# Reshaping a minibinder against phosphoglycerate mutase

The surface this binder covered was a mixture of helices and loops, with aromatic and aliphatic side chains lying close to charged and polar ones. It belonged to the 2,3-diphosphoglycerate-dependent phosphoglycerate mutase from Thioalkalivibrio, an enzyme of glycolysis.

Target sequence: MTAAARIGLLRHGETTGTGFRGRGCDDPLTPEGERAMRAAFESSGEWDRVVCSPLQRCRLPAEGFARAAGIPVQCDPRLQELHFGDWEGRTAEQLMCDDAEALGRFWQDPFGYPPPNGEDLGRFRDRVLAGWEQSVVAPGDRVLVVTHGGVIRLLRAYLEGWPLEKLLSIEVPLASLYVVEPGQREGVPS

Starting binder, 66 residues: MTRKEKREYIRFLRGFLRQQDPEIVEEIEASGLSDDEEIEELERYIAEKNPDVKDPYEAANKIANS

Here is the predicted structure of the unmutated complex.
């Protein structure tokens, strides 16, 4: 075995903020989000360690679970959400008023047209894949990763062999768990 | 949709399609279509070029609100 025995990708639950919730926003979970996270942990199976984004919507529930389960937790800043730049905290409705064409361009070609003053998606990809390879894909471990929708979309596209430009089409519900299939430890060469 | 909402949606659709075919968007912009007609034309070309995309605005809205 050259990789972890089992990897779970868990998206944080509902937060108090609205709109694009990137690396620039550190909103807490709502009570509903906390309950959804507890339910997701309870049904997730057994884990040897947790790796999480340092943003509180991921970190706090991850730390709580790890403590209750008696397993270590590691924060890896490379697993933070994309920085949405000027779009942080803005709803799609607000952007349609102010930046509709840019929103359309981003949706079609997120690598070519990132959010204004936001994180380059190539750099986002590179840091997420580095965190995946260096903190998650450790031999012999069952690893639960608590992170964000954009990170999970990227990892799933990479692992399932989708063109990375299509990552926005991958659905990742709040508080959902995706278990990495055996043998899906490397992406399809582009 | 209100007149304002239609114009916002048109700008979104233009941004989406312009990445794939700026010349089609320029032709549509120059054509003198009503807002409803322009929406219909933009959506038609987007569907032809993106058979896997069902509703690009709804998808963007889900990301922004989640």
């Amino acid at each position: 075995m050259t990789a972890a025995a089992r990897i779970g990708l868990l998206r944080h639950g509902e937060t108090t903020g609205t709109g694009f919730r990137g690396r620039g926003c550190d909103d807490p979970l709502t009570p509903e989000g906390e309950r959804a996270m507890r339910a997701a942990f309870e049904s997730s199976g057994e884990w040897d360690r947790v790796v999480c984004s340092p943003l509180q919507r991921c970190r706090l529930p991850a730390e709580g679970f790890a403590r209750a389960a008696g397993i270590p937790v590691q924060c890896d800043p490379r697993l933070q959400e994309l920085h949405f730049g000027d779009w942080e905290g803005r709803t799609a409705e607000q952007l349609m008023c102010d930046d509709a064409e840019a929103l359309g361009r981003f949706w079609q070609d997120p690598f070519g047209y990132p959010p204004p003053n936001g994180e380059d998606l190539g750099r986002f990809r590179d840091r997420v894949l580095a965190g995946w390879e260096q903190s998650v894909v450790a031999p012999g471990d069952r690893v639960l990763v608590v992170t964000h929708g954009g990170v999970i979309r990227l990892l799933r596209a990479y692992l399932e062999g989708w063109p990375l430009e299509k990552l926005l089409s991958i659905e990742v519900p709040l508080a959902s768990l995706y278990v990495v299939e055996p043998g899906q430890r490397e992406g399809v060469p582009s | 949709m209100t007149r304002k909402e239609k114009r916002e949606y048109i700008r979104f659709l233009r941004g989406f399609l312009r990445q794939q075919d700026p010349e089609i968007v320029e032709e549509i912009e120059a054509s003198g279509l009503s807002d409803d007609e322009e929406i219909e034309e933009l959506e038609r070309y987007i569907a032809e070029k993106n058979p896997d995309v069902k509703d690009p605005y709804e998808a963007a809205n889900k990301i922004a609100n989640s």

All structures and binding effects here were computed, and none was measured. Each variant carried one or more swaps and was compared with the parent, the best design up to that point. The starting binder had no reliable pose, so its residues had no contacts to assign.

## Helix 1, helix 4 and the tail

The first variant combined Q19→R and Q20→F in helix 1 with N50→H in a loop. Scored against the target, it showed a predicted loss in affinity. It had no dependable pose either, leaving the loss unexplained.

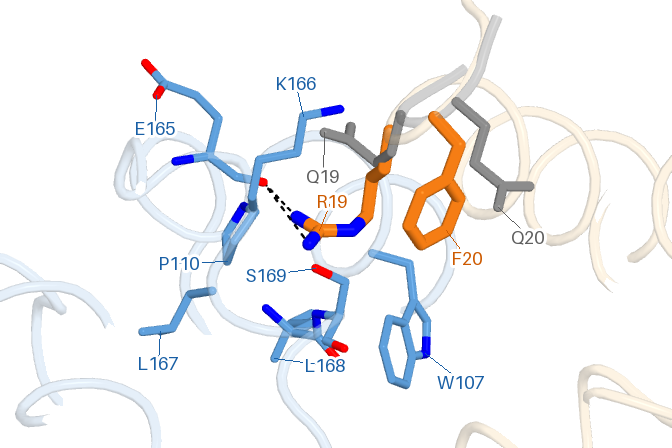
Q19→R and Q20→F near target W107, P110 and L168, with the old binder laid onto the new pose, old side chains gray, new ones orange and target residues blue. These views use one predicted model apiece and draw its polar contacts as dashes; some don't hold up in repeat predictions, and the text doesn't count them.

S66→Q lengthened the binder's C-terminal residue. It yielded a binder predicted to grip about as firmly as the parent. The glutamine lay against target R11 and hydrogen-bonded to it, but that was evidently too little to earn it a place.

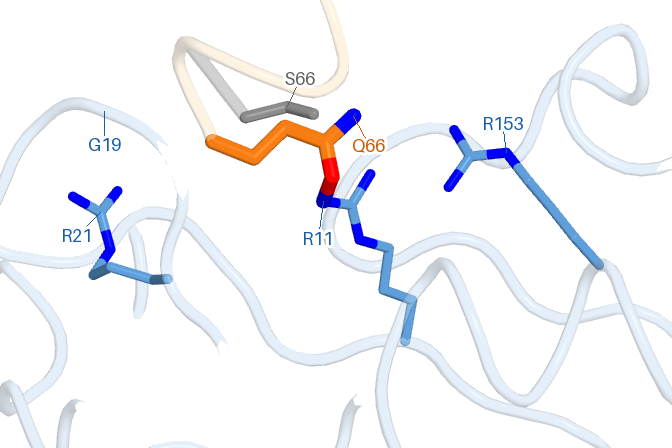
S66→Q with target R11, G19, R21 and R153.

F16→I in helix 1 came with A59→Y and N61→M in helix 4. Basically, the trio pushed predicted binding nowhere. Binder I16 met target G104 and W107, and M61 met target A92. Binder Y59 rested on target W107, L168 and S169 and hydrogen-bonded to the backbone of S169 and I170. These plausible contacts brought no net benefit.

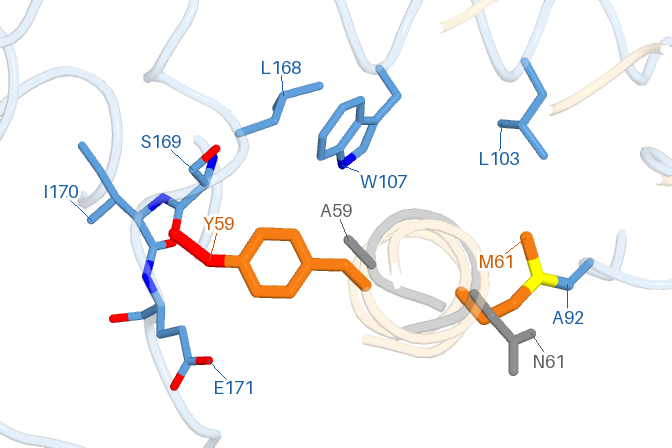
A59→Y and N61→M with target A92, W107, L168 and S169.

The next variant made R11→K, F12→I and F16→Y, all in helix 1. Its computed affinity fell, and no reliable pose emerged. Both phenylalanines changed along with the arginine, so the cost could not be traced to one swap.

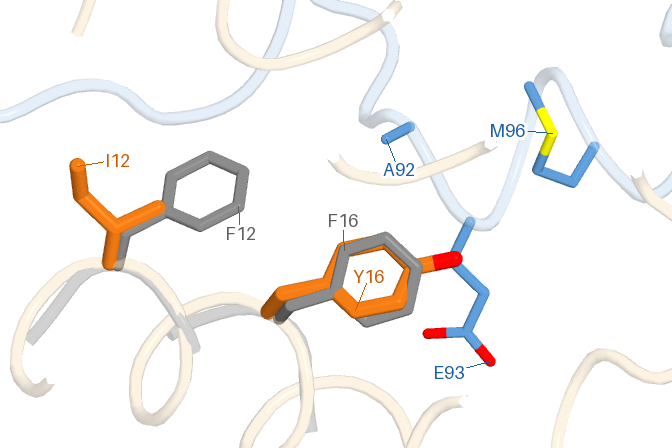
F12→I and F16→Y near target A92, E93 and M96, with the old binder laid onto the new pose.

E8→P put a proline early in helix 1. The resulting binder was expected to hold the target about as firmly as the parent. The proline touched target M96, perhaps offsetting the strain it tends to cause in a helix. It was not kept.

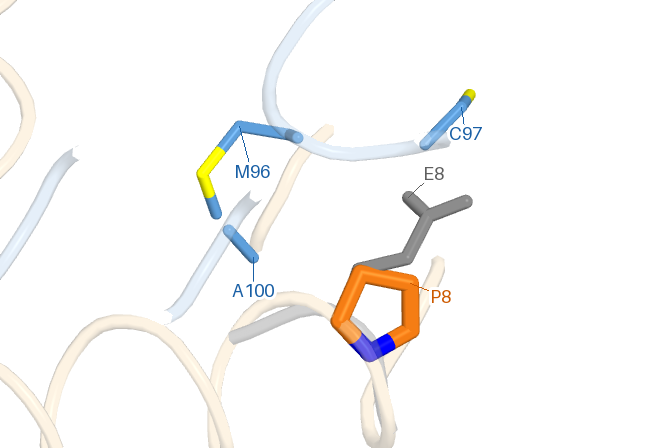
E8→P with target M96, C97 and A100.

A60→V added two methyl groups to a side chain in helix 4. This pushed predicted binding upward, and the variant became the parent. The valine nestled against target L103 and W107 in a now well-defined pose. It probably filled hydrophobic space that alanine was too short to reach.

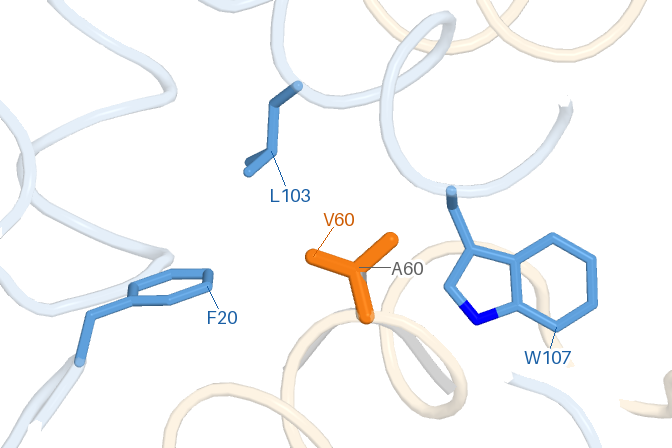
A60→V with target F20, L103 and W107.

## Helix 1 and the facing target helices

G15→K, N50→L and N61→W replaced residues with only glancing contacts: binder G15 with target E101, G104 and R105, N50 with target Q108, and N61 with target A92. Scoring predicted a large loss in affinity, and the pose became uncertain. Lysine or tryptophan may have needed more room than was available.

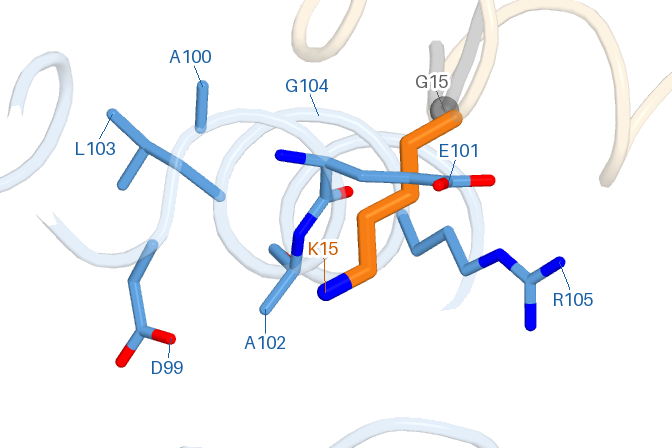
G15→K, laid onto the parent's pose, with target E101, G104 and R105.

F16→L, Q19→I and I63→P altered firmer contacts. Binder F16 had rested on target G104, W107 and Q108, Q19 on target Q108, D109 and Y113, and I63 on target R153 and L168. The modelled grip was far weaker, with no settled pose. Losing the aromatic ring could have mattered, as could a proline disrupting helix 4.

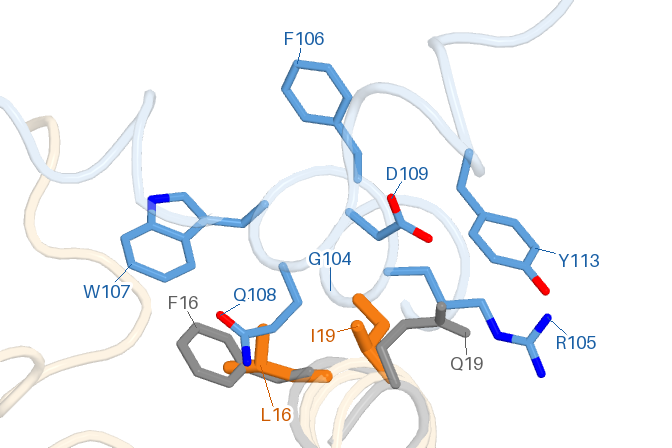
F16→L and Q19→I, laid onto the parent's pose, with target G104, W107, Q108 and Y113.

E8→F, on its own, replaced a glutamate lying against target M96 and C97. It drove predicted binding sharply downward, and the pose was lost. A nearby methionine might seem to invite phenylalanine, but the ring was perhaps too bulky here. The compact proline had been tolerated, though in a different parent.

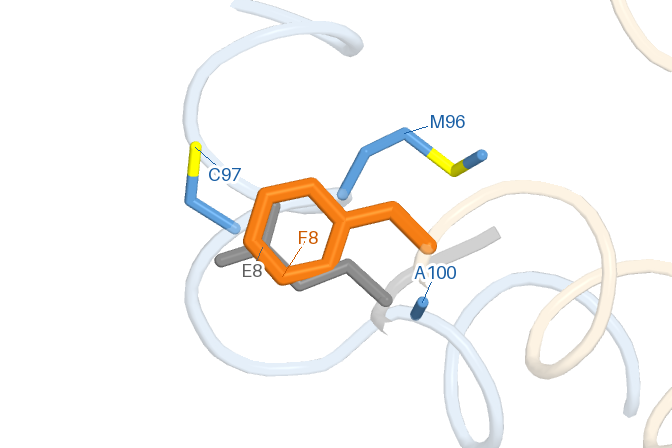
E8→F with target M96, C97 and A100.

## The tail and the target's loops

One variant joined Y9→W, R11→K and S66→H. Binder Y9 had touched target M96, R11 had grazed target A100 and E101, and the backbone of S66 had hydrogen-bonded to target R11 and H12. The prediction was a loss in affinity.

Binder W9 and K11 kept the old contacts, but H66 only brushed the target. Binder A64 gained a backbone bond to target G19, while hydrogen bonds from binder Q20, Y57 and N65 disappeared. The histidine may have unseated the tail.

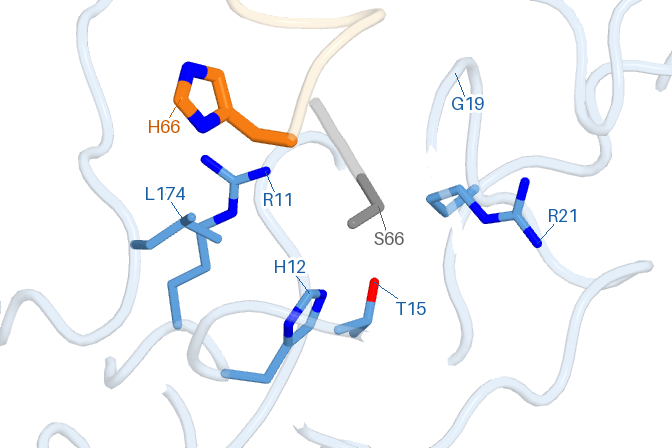
S66→H with target R11, H12, T15 and R21.

R11→G, V53→S and S66→G shrank the same binder R11 and S66, plus a loop valine that had leaned on target W107. This binder was predicted to grip far less firmly and lacked a trustworthy pose. Glycine can loosen both helices and tails, and serine gave up a hydrophobic contact, so several causes were possible.

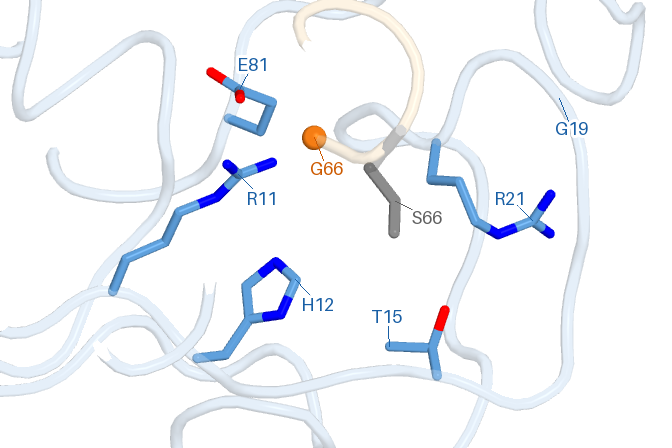
S66→G with target R11, H12, R21 and E81.

E8→L, F12→S and A64→Q came next. Binder E8 had touched target M96 and C97, and F12 had spanned target M96, A100, L103 and G104. Binder A64 had sat against target F20, bonded backbone to backbone. Computed binding dropped steeply, and no clear pose remained. Serine probably left a hydrophobic gap, while glutamine may have crowded a close backbone approach.

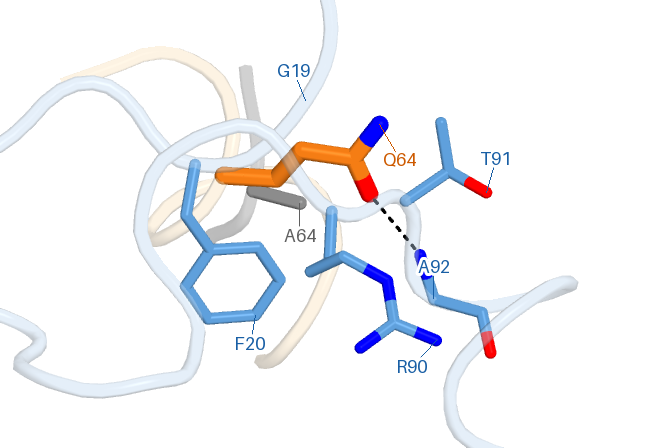
A64→Q with target G19, F20, T91 and A92.

## Where helices 1 and 4 meet the target

E8→Q and R11→H accompanied V60→F, which enlarged the valine touching target L103 and W107. Binder E8 had lain by target M96 and C97, and R11 had skimmed target A100 and E101. The variant showed a modelled loss in affinity.

Binder Q8 and H11 kept those contacts, and F60 additionally reached target F20 and A92. However, binder Y9 left target M96, Q19 left target D109, and Q20 lost its hydrogen bond to target Q108. The larger ring may have levered helix 1 away.

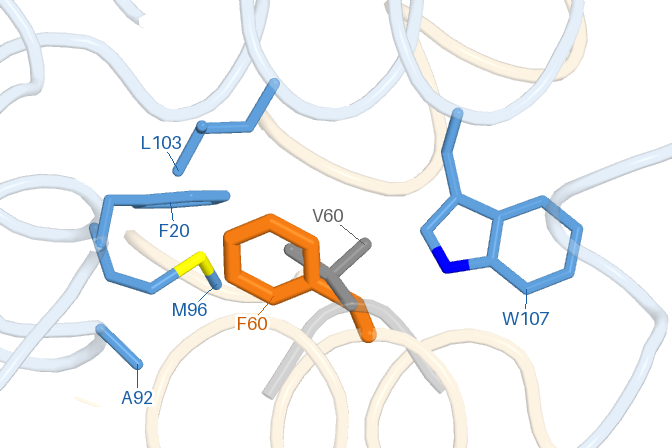
V60→F with target F20, A92, L103 and W107.

Y9→F, A59→V and V60→Q changed the binder's contacts with target M96, W107 and the L103/W107 pair, respectively. Binder A59 had also bonded to that tryptophan through its backbone. The predicted grip was weaker than the parent's, and the pose was unreliable. A polar amide at position 60 plausibly suited its hydrophobic surroundings poorly, though it was not tested alone.

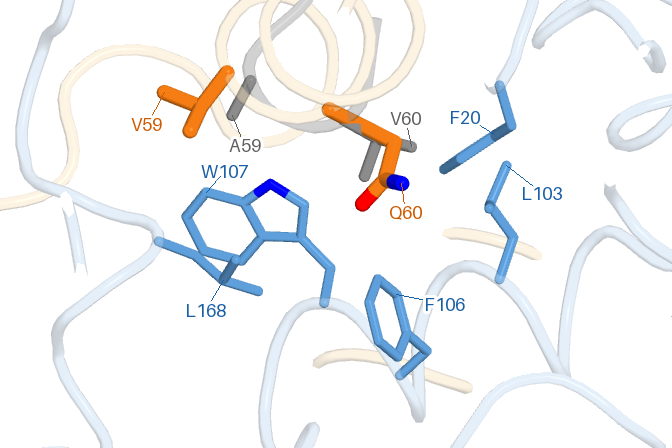
A59→V and V60→Q with target F20, L103, W107 and L168.

R11→F, N61→D and I63→A were tried together. Binder R11 had hardly reached target A100 and E101, N61 had brushed target A92, and I63 had pressed on target R153 and L168. The set pushed predicted binding upward, and all three swaps passed into the new parent.

The pose shifted. Binder F11 lay across target G104, R105 and Q108, its backbone bonding to Q108. Binder D61 met target G19 and T91 and hydrogen-bonded to the backbone of A92, while A63 touched target W107 and made a backbone bond to R153. Binder Q19 found target L168 and the W107 backbone, although E8 and F12 gave up some earlier contacts. Two marginal positions had become engaged, a likely source of the gain, but no swap could claim it alone.

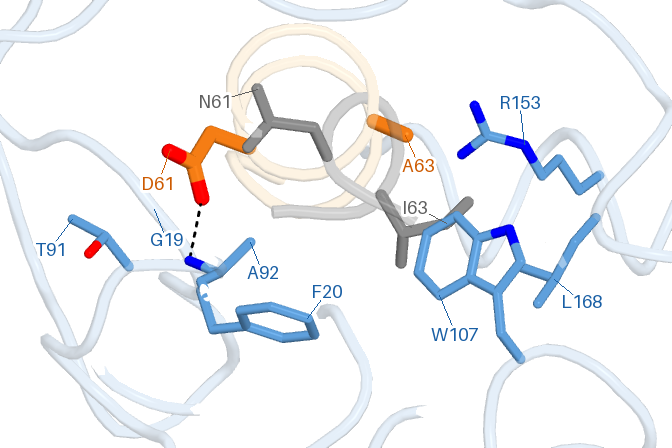
N61→D and I63→A with target G19, T91, A92, W107 and R153.

E8→F returned, now with F16→H and V60→I. In this parent, binder E8 touched target A100, F16 touched target W107, and V60 sat among target F20, A92 and W107. Predicted affinity suffered a large loss, and the pose could no longer be trusted. E8→F had been costly before, so the result said little about isoleucine or histidine.

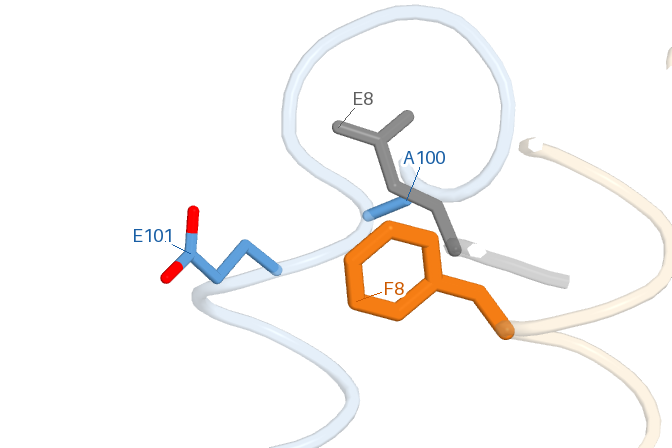
E8→F with target A100 and E101.

## The C-terminal ends of helices 1 and 4

G15→N, K62→W and N65→Q each added bulk. Binder G15 had skirted target W107 and Q108, and the backbone of K62 had bonded to target R11. Binder N65 had hydrogen-bonded to target R11, T15, G17 and G19, partly through its backbone. The variant was expected to grip far more weakly and had no stable pose. Even one extra methylene at position 65 might have upset that network, though either other swap could have clashed.

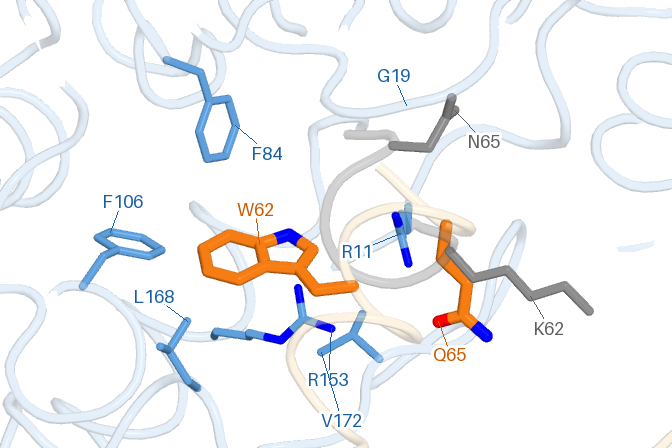
K62→W and N65→Q with target R11, G19, F84 and R153.

Q20→L in helix 1, S31→A in helix 2 and A47→L in helix 3 changed residues with no consistent target contact in this parent. They pushed predicted binding strongly upward, and all were kept.

Binder L20 settled on target L168, as did F16, while F12 reached target W107 and Q19 reached target P110. Binder A63 lost its contacts with target W107 and R153, and S66 its bond to target R57. Better burial of target L168 was a plausible cause. Binder A31 and L47 stayed off the interface but may have steadied the fold, so the credit remained shared.

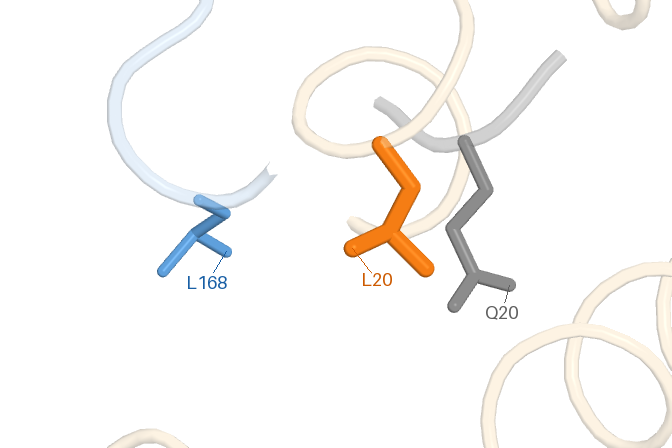
Q20→L with target L168.

## What this surface asks of a binder

That variant was the best overall, with a confidently modelled interface and far stronger predicted binding than the start. It carried R11→F, Q20→L, S31→A, A47→L, A60→V, N61→D and I63→A.

Final binder: MTRKEKREYIFFLRGFLRQLDPEIVEEIEAAGLSDDEEIEELERYILEKNPDVKDPYEAVDKAANS

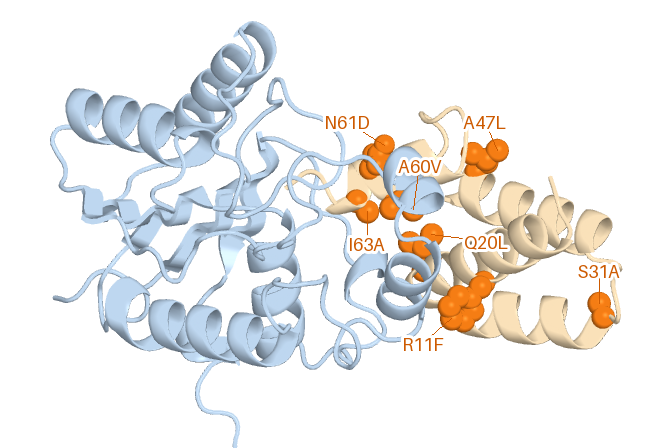
The final complex, with the target pale blue, the binder pale orange and side chains that differ from the start as orange spheres.

The predictions favored hydrophobic cover around target W107, extending to M96, L103 and L168. Binder F12, F16 and L20 supplied it from helix 1, with F11 over target G104, R105 and Q108, and Y9 and Y57 on target M96. Binder position 60 favored a compact hydrophobe, and valine there was the only swap shown to help by itself.

Around that core, the models favored polar groups matched to nearby partners: binder R18 to target Q108, Q19 to the target W107 backbone, and D61 to the target A92 backbone. Small residues at binder positions 64 to 66 laid the tail's backbone against the target's loops, including G19 and R21.

The predictions argued most directly against phenylalanine at binder position 8. Less certainly, because those swaps came in groups, they discouraged replacing F12 or F16, enlarging G15 or A64, putting a bulky or polar side chain at 60, placing proline at 63, and disturbing the tail's hydrogen bonds.